User: The target is a glyoxalase from Dyadobacter, possibly just one domain of it.

Target sequence: MSENTEILLSLRPVIETEPAINPSEKFQNETLRPILKFQNDTLIRVVRQYAFNRKTKLSQLTEADKKLYITNVLRQDIKLHSLLKGIVIGHFTEEEWLIYIAHEADVNRRISNLILQRLLSNLAEL

Starting antibody Fv, numbered sequentially along each chain: VH: QVQLQQPGSELVRPGASVKLSCKASGYTFTDSAMHWVKQRPGQGLEWIGNIYPEDGDTNYNEKFKRKATLTVDTSSNTAYMELSSLTSEDSAVYFCTVHSTRYWGQGTSVTVSS VL: DVVMTQTPLSLPVSLGDQASISCRSSQSLDDPYYDAALHWYLQKPGQSPKLLIYKVSNRASGVPDRFSGSGSGTDFTLKISRVEAEDLGVYFCSQSQVFPFTFGGGTKLEIK

Backbone model:
């Protein structure tokens, strides 16, 4: 195991569960969810700054309006979406990168969905 | 030990909706996707979909996308499946199952009857 | 959807016999990085399915070693080396390689 791999894995919270036996849950549970938990505050800070720069006062929106705003900007703003995905992908080990490339379409969809849902589950922080 | 508790039966009228529950214990609820599976008498098993309790993300079998709605309540460690516009085709046993279909509830028998 | 086809539909045996159940998928379950997500379940009357074998050949916890699984690509087999009374019921294969997850139609193992 390379030194970089060891460091990347050490940053992640441990998620206690039995190993997944299907591919879609395996990569999500062992790679994506731990990275998203580690980077939770970073994802939130990026979205808050994005809204601030565009003069949207997120903290003053209702919960329903926050959900609509977040869903719309992630769907419509390719640069924001790519930045958030880059935060996640940047934490992949070499082996995880190879798995990602082999299953790119499915993994990209999961990353996008997990980022959106994590932001929607943390509306109080936005 | 993982346990999934489901009510034994539900009797419902055609055209109505029913909301089935699955209460989880013995593991951290938000760590594993909850799956739902349909079994009609004398027929095989059909995967309906799953839900990830941490973020509420869902995957549906296209066959059930207009029939089933999956939700969770993380404060009570309970997953729900709502079945809408019930017909006799919806009379079945419905299982919840977790950890990639490793652990199963006992199933809820839904009977759609006038 | 990946269609899972089991044979036979019914398998009458005597206790102590070897039993063999076949499962064929409509597309290969091979993957460059993942073991094939092909699983076997036993469902006894009035009970929920119980996982026996996962990822082709791995026995679930508490499953006796008389159960074994094998196969690759599209062809998979569950074997029971010496059938016991507690083994009676309906066996299902399933794939969880791709959505939607799909199950075979079942094989009823019954005593002659």
């Amino acid at each position: 195991m390379s030194e970089n791999t060891e460091i990347l894995l050490s940053l992640r919270p441990v998620i206690e569960t039995e190993p997944a036996i299907n591919p879609s849950e395996k990569f999500q549970n062992e790679t994506l969810r731990p990275i998203l938990k580690f980077q939770n505050d970073t994802l939130i800070r990026v979205v808050r700054q994005y809204a601030f720069n565009r003069k949207t006062k997120l903290s003053q929106l209702t919960e329903a309006d926050k959900k609509l705003y977040i869903t719309n900007v992630l769907r419509q703003d390719i640069k924001l979406h790519s930045l958030l995905k880059g935060i996640v992908i940047g934490h992949f080990t070499e082996e995880e990168w190879l798995i990602y490339i082999a299953h790119e379409a499915d993994v990209n969809r999961r990353i996008s969905n997990l980022i959106l849902q994590r932001l929607l589950s943390n509306l109080a922080e936005l | 030990q993982v346990q999934l508790q489901q009510p034994g039966s539900e009797l419902v009228r055609p055209g109505a909706s029913v909301k089935l529950s699955c209460k989880a214990s013995g593991y951290t609820f938000t760590d594993s996707a909850m799956h739902w599976v349909k079994q009609r008498p004398g027929q095989g098993l059909e995967w309906i979909g799953n839900i990830y309790p941490e973020d509420g993300d869902t995957n549906y079998n296209e066959k059930f996308k207009r029939k089933a709605t999956l939700t969770v309540d993380t404060s009570s460690n309970t997953a729900y499946m709502e079945l809408s516009s019930l017909t006799s085709e919806d009379s079945a046993v419905y299982f919840c199952t977790v950890h990639s279909t490793r652990y199963w509830g006992q199933g809820t028998s839904v009977t759609v009857s006038s | 959807d990946v269609v899972m086809t089991q044979t036979p539909l019914s398998l009458p045996v005597s206790l102590g016999d070897q039993a063999s159940i076949s499962c064929r998928s409509s597309q290969s379950l091979d993957d460059p990085y993942y073991d094939a997500a092909l699983h076997w379940y036993l469902q006894k009357p009035g009970q929920s399915p119980k996982l026996l074998i996962y990822k082709v050949s791995n026995r679930a916890s508490g499953v006796p070693d008389r159960f074994s699984g094998s196969g690759s690509g599209t062809d998979f087999t569950l074997k029971i080396s010496r059938v016991e009374a507690e083994d009676l019921g309906v066996y299902f294969c399933s794939q969880s390689q791709v959505f939607p997850f799909t199950f075979g139609g079942g094989t009823k193992l019954e005593i002659k």

Advisor: All structures and binding outcomes discussed here are computed predictions, with no experiment behind them.

User: What happens with heavy-chain D31E/S100T plus light-chain Y33H/F101V?

Advisor: This variant is predicted to weaken binding greatly. At the start, heavy-chain S100 hydrogen-bonds to target N22, E25 and the I21 backbone, and heavy-chain D31 pairs with target K37. The two light-chain rings rest against target L98, I99, A102 and N22. Threonine's extra methyl might crowd the serine site, but the variant has no reliable pose to show which swap matters.

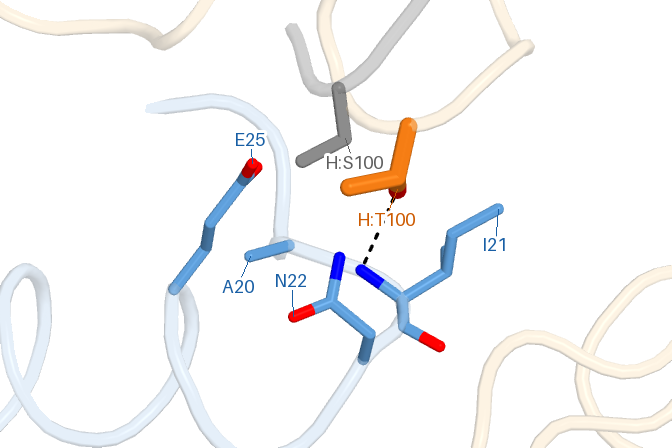
Heavy-chain S100T, with the old side chain gray, the new one orange and target A20, I21, N22 and E25 blue. Each close-up shows one of several predicted models, with close polar atoms joined by dashes; the text counts only contacts that most of the models share.

User: And light-chain D31T/Y54G?

Advisor: It ranks far worse than the start, with no dependable placement. Light-chain D31 normally hydrogen-bonds to target H103, and framework Y54 leans on target I21. Glycine removes that ring entirely, probably leaving a gap.

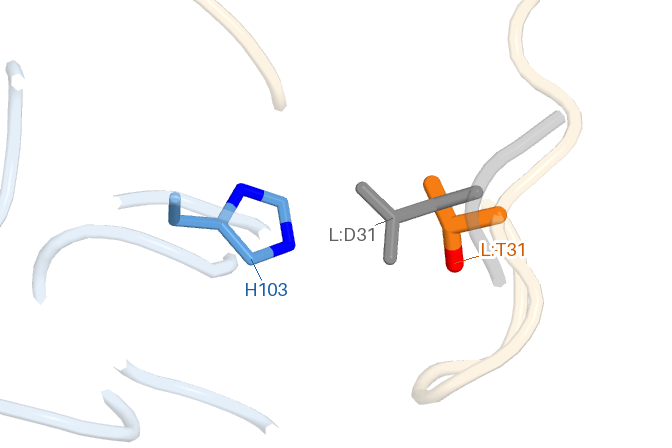
Light-chain D31T near target H103, overlaid on the earlier pose.

User: What about light-chain Q97E/F99W?

Advisor: The pair is expected to hurt badly. The original CDR-L3 residues touch target P23 and S24. Added charge or bulk may fit poorly there, though the new geometry is uncertain.

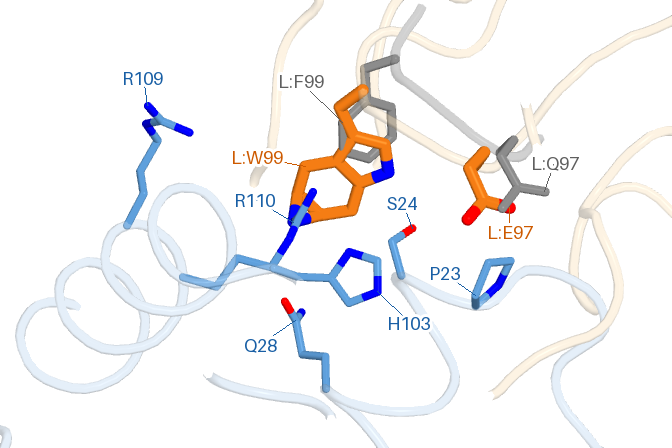
Light-chain Q97E/F99W with target residues including P23 and S24.

User: How does light-chain Y33F/Y34F fare?

Advisor: It is a better predicted binder and becomes the current lead. Both CDR-L1 rings keep their partners: target L98, I99 and A102 for F33, and target P23, K26 and I99 for F34. Shedding the hydroxyls plausibly suits this largely nonpolar patch. Elsewhere, heavy-chain D31 loses contact with target I15.

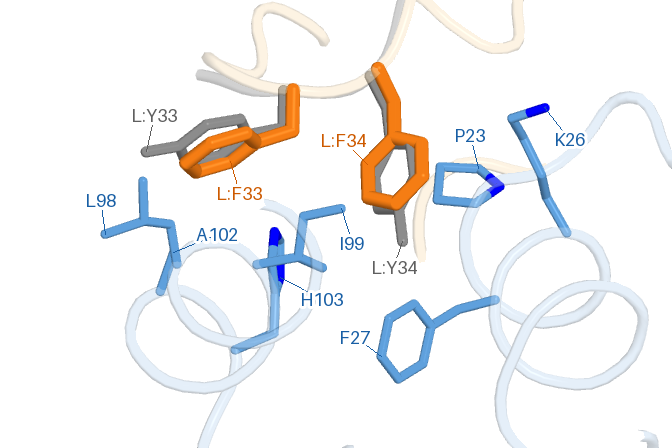
Light-chain Y33F/Y34F among target P23, K26, L98, I99 and A102.

User: What does heavy-chain D55A/G56I do to that lead?

Advisor: Predicted binding is about unchanged, so the lead stays. Alanine gives up a salt bridge to target R33, and both new side chains only graze target Q117. The contacts leave unclear why losing the bridge costs so little.

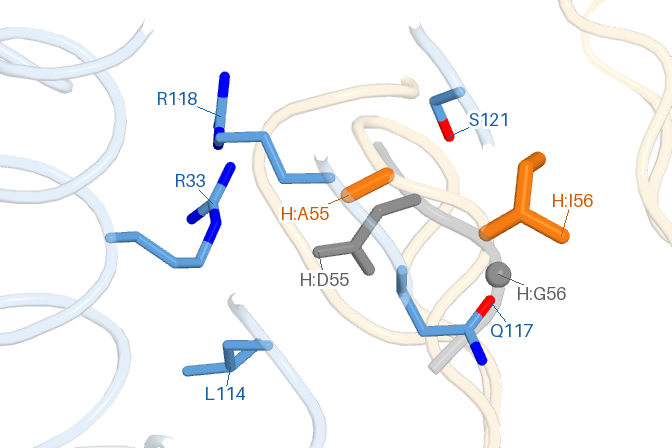
Heavy-chain D55A/G56I near target R33, L114 and Q117.

User: And light-chain F101Y?

Advisor: It ranks about level and is not kept. Either ring lies against target N22. Light-chain S96 gains a hydrogen bond to that asparagine, without evident benefit.

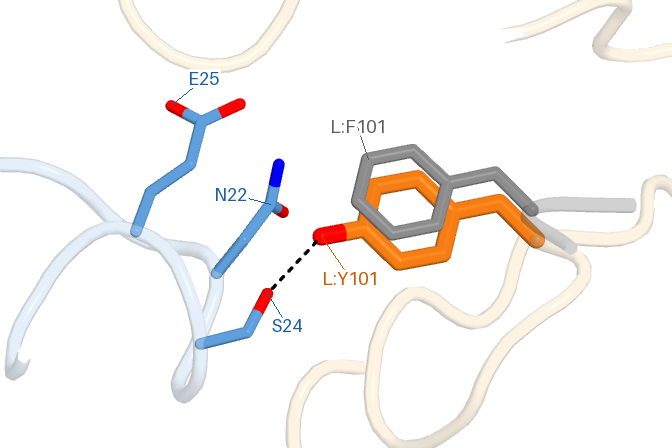
Light-chain F101Y beside target N22, S24 and E25.

User: What about heavy-chain Y52F?

Advisor: The swap is expected neither to help nor to hurt, and the lead holds. The ring stays against target R33 but loses its contact with target Q28 and hydrogen bond to target N29, suggesting the hydroxyl is dispensable.

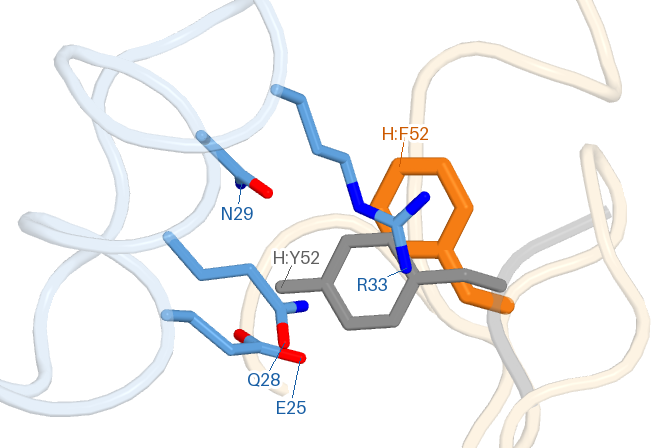
Heavy-chain Y52F with target E25, Q28, N29 and R33.

User: And heavy-chain T58A?

Advisor: This is an equivalent predicted binder, so it is set aside. Threonine merely brushes target R110 and alanine target R109, consistent with a peripheral position.

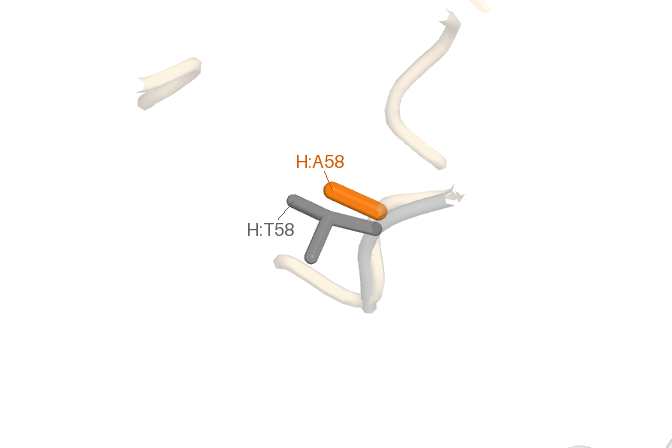
Heavy-chain T58A, with the old binder overlaid on the new pose and no target residue near enough to draw.

User: How about heavy-chain E54I/Y103I with light-chain F34R/F101L?

Advisor: By the model, it is much less likely to bind. Heavy-chain E54I removes the charge that pairs with target R33 and R118, and Y103I removes a hydrogen-bond partner of target E18. The light-chain swaps put a charge where a ring meets target P23 and I99, and shrink the side chain at target N22. Without a credible pose, any could contribute.

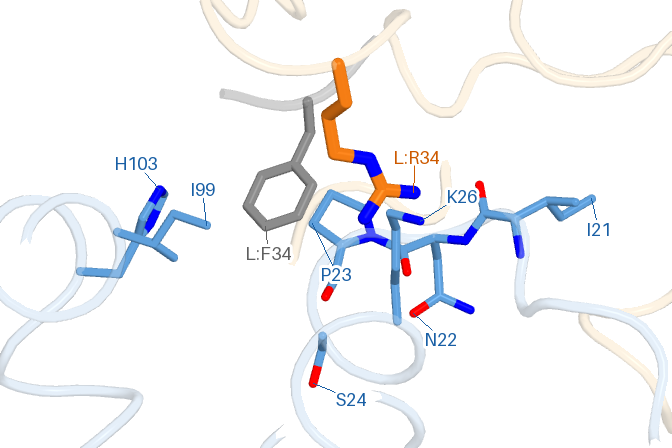
Light-chain F34R overlaid on the earlier pose, near target P23, K26 and I99.

User: What about heavy-chain Y52F/S100I?

Advisor: It ranks far worse and cannot be placed reliably. Since Y52F alone is neutral, suspicion falls on S100I. Isoleucine is bulkier and lacks serine's hydroxyl for bonding around target N22 and E25.

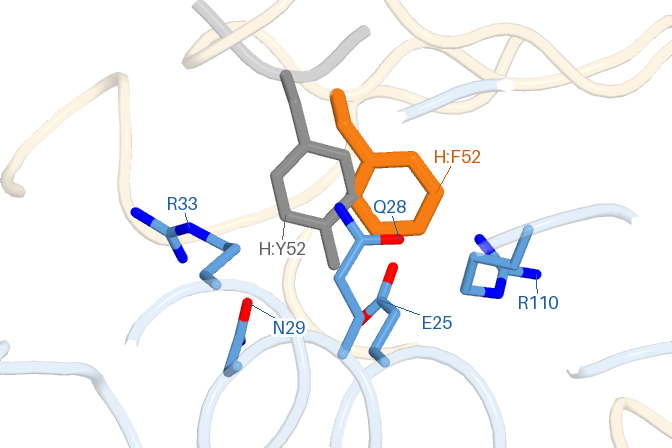
Heavy-chain Y52F amid target E25, Q28, N29, R33 and R110.

User: And heavy-chain Y52L/G56L/S100R/R102Y?

Advisor: These swaps are predicted to weaken binding sharply. A long arginine replaces the compact serine, R102Y forfeits the salt bridge to target E18, and Y52L removes the ring beside target Q28 and R33. No trustworthy pose separates their effects.

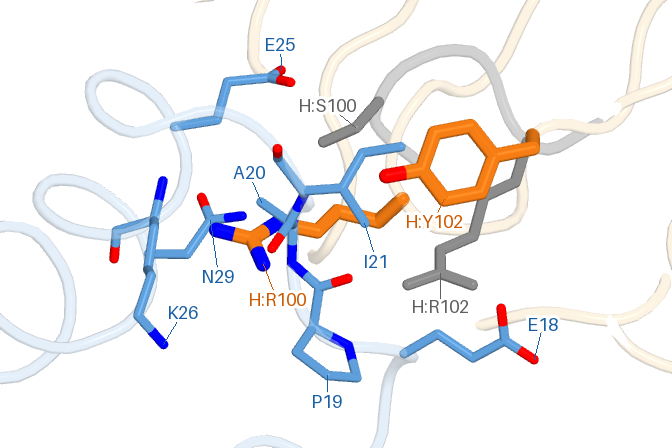
Heavy-chain S100R/R102Y overlaid on the earlier pose, near target E18, I21 and E25.

User: What of heavy-chain S32Y/R102Y with light-chain D31W/Y54F?

Advisor: That is a much poorer predicted binder, with no settled pose. The salt bridge to target E18 is again sacrificed, while large rings replace small residues near target T17 and H103. Lost polar contacts or crowding could be responsible.

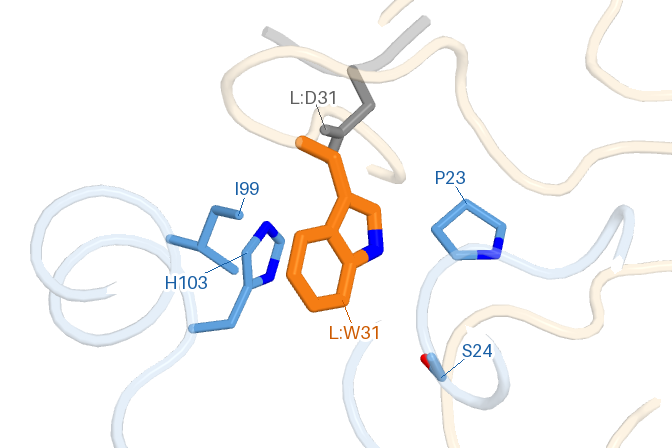
Light-chain D31W with target P23, S24, I99 and H103.

User: How does heavy-chain Y52F/P53V/G56I/Y103F do?

Advisor: It ranks better and becomes the current lead. Heavy-chain F52 now rests on target E25 and Q28, and I56 presses against target Q117, which glycine hardly reaches. Heavy-chain D55 gains a hydrogen bond to target Q28 and packing with target R33 and L114.

Heavy-chain V53 and F103 make no steady target contact, so tyrosine's bond to target E18 is gone, and light-chain F33 leaves target A102. CDR-H2 may be settling differently, but no single swap can take the credit.

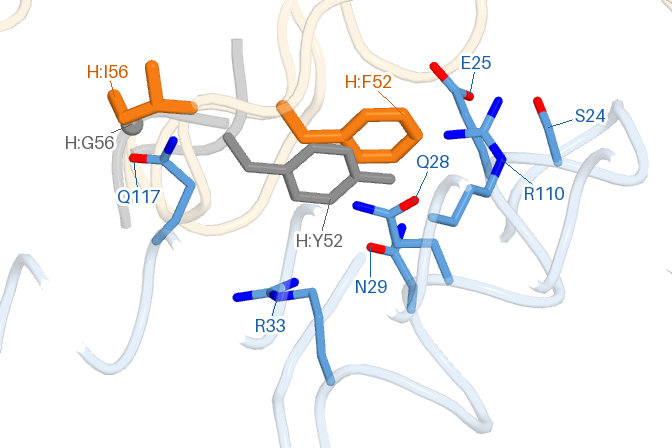
Heavy-chain Y52F/G56I near target E25, Q28, R33 and Q117.

User: What does heavy-chain D55A do in this background?

Advisor: It is predicted to strengthen binding greatly and is carried forward. Aspartate's bonds to target Q28 and R33 give way to alanine nestling against target N113 and L114. Heavy-chain D31 gains a backbone hydrogen bond to target N29, while heavy-chain F52 and E54 gain contacts with target S24 and L114, respectively. Heavy-chain E54 loses its bridge to target K37, and heavy-chain D57 its hydrogen bonds to target Q28 and N113.

A small nonpolar residue may let the loop seat more snugly. Because D55A/G56I is neutral in the earlier lead, the benefit seems to depend on the other swaps now present.

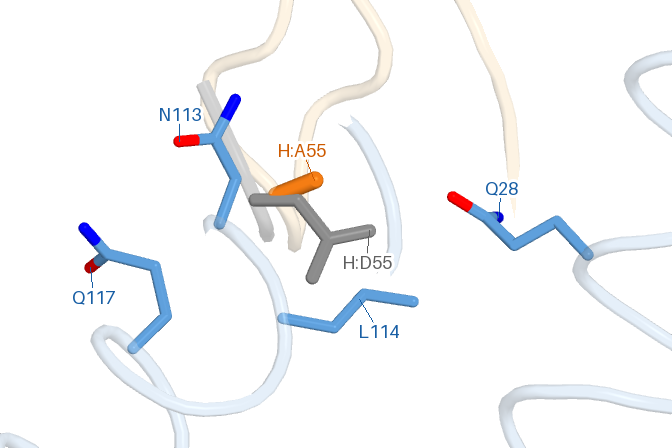
Heavy-chain D55A with target Q28, N113, L114 and Q117, the old binder overlaid on the new pose.

User: And heavy-chain I56F/S100M with light-chain F34L/Y54G?

Advisor: Against the current lead, this is expected to hurt severely. Heavy-chain S100 and light-chain Y54 both touch target I21, so replacing them may undo that grip. The other swaps alter side chains facing target Q117 and I99, but the resulting arrangement is unresolved.

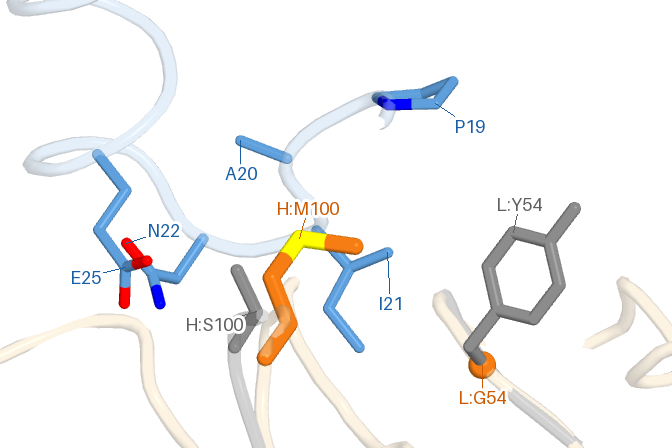
Heavy-chain S100M and light-chain Y54G overlaid on the earlier pose, near target I21, N22 and E25.

User: What about heavy-chain F52K/R102H?

Advisor: The model makes it far less likely to bind and finds no convincing pose. Heavy-chain F52 lies among target S24, E25, Q28 and R110, where lysine would lose ring packing and might repel the arginine. Histidine, shorter and mostly neutral, probably cannot maintain the bridge to target E18.

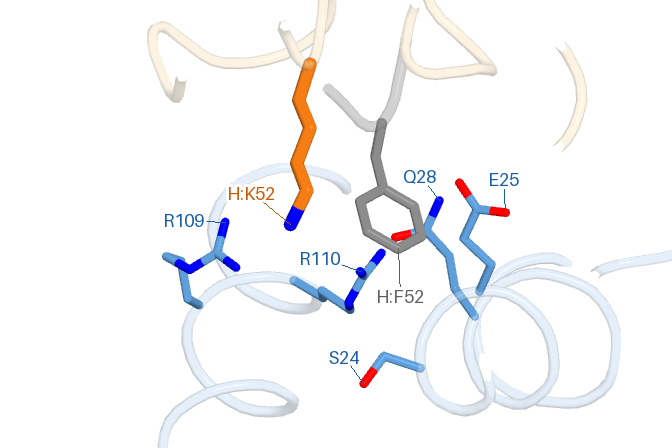
Heavy-chain F52K among target S24, E25, Q28, R109 and R110.

User: And heavy-chain A33V/I56T/S100R with light-chain F99V?

Advisor: It ranks much worse, and its placement is uncertain. Heavy-chain A33 and S100 both meet target E25, so enlarging them may crowd it. The other swaps trim side chains touching target Q117 and S24.

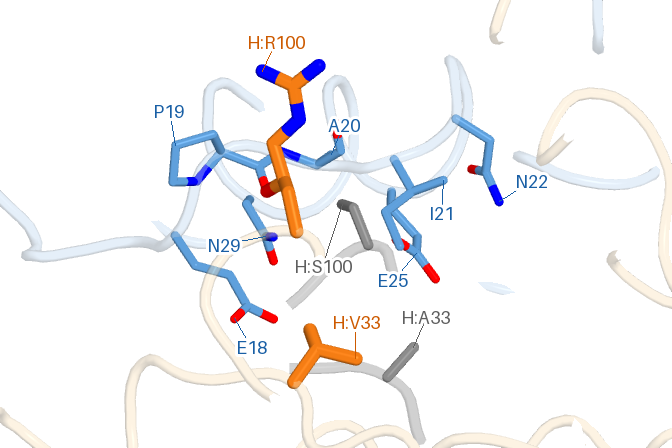
Heavy-chain A33V/S100R near target I21, N22, E25 and N29.

User: Which design ranks best overall, and what does this target want?

Advisor: The best carries heavy-chain Y52F/P53V/D55A/G56I/Y103F and light-chain Y33F/Y34F. It is a far better predicted binder than the start, with a confidently modelled interface.

Its sequence: VH: QVQLQQPGSELVRPGASVKLSCKASGYTFTDSAMHWVKQRPGQGLEWIGNIFVEAIDTNYNEKFKRKATLTVDTSSNTAYMELSSLTSEDSAVYFCTVHSTRFWGQGTSVTVSS VL: DVVMTQTPLSLPVSLGDQASISCRSSQSLDDPFFDAALHWYLQKPGQSPKLLIYKVSNRASGVPDRFSGSGSGTDFTLKISRVEAEDLGVYFCSQSQVFPFTFGGGTKLEIK

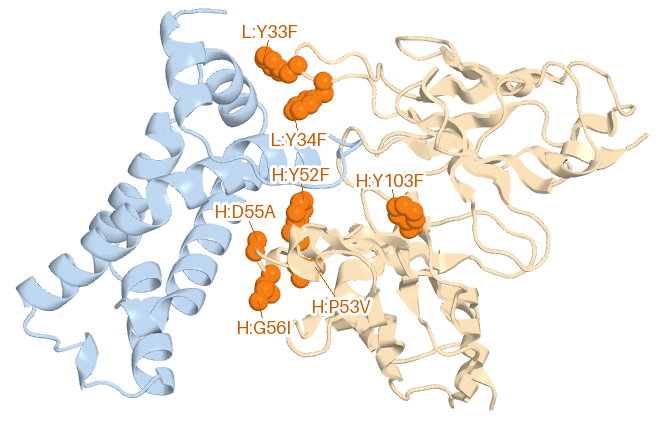
The final complex, with the target pale blue, the binder pale orange and side chains changed from the start as orange spheres.

The predictions favor preserving the hold on target E18 through E25: a small hydrogen-bonding serine at heavy-chain 100, a positive charge at heavy-chain 102, and rings at light-chain 54, 99 and 101. They also favor phenylalanines at light-chain 33 and 34, around target I99.

In heavy-chain CDR-H2, the preferred combination is a ring at 52, valine at 53, alanine at 55 and isoleucine at 56, with the last two against target N113, L114 and Q117. Acidic heavy-chain E54 and D57 remain paired with target arginines.

The predictions argue against enlarging heavy-chain S100, putting charges in place of contact rings, or stripping away partners of target I21 and the salt bridge to target E18. Those warnings come from combined swaps, and the case is clearest for keeping heavy-chain S100.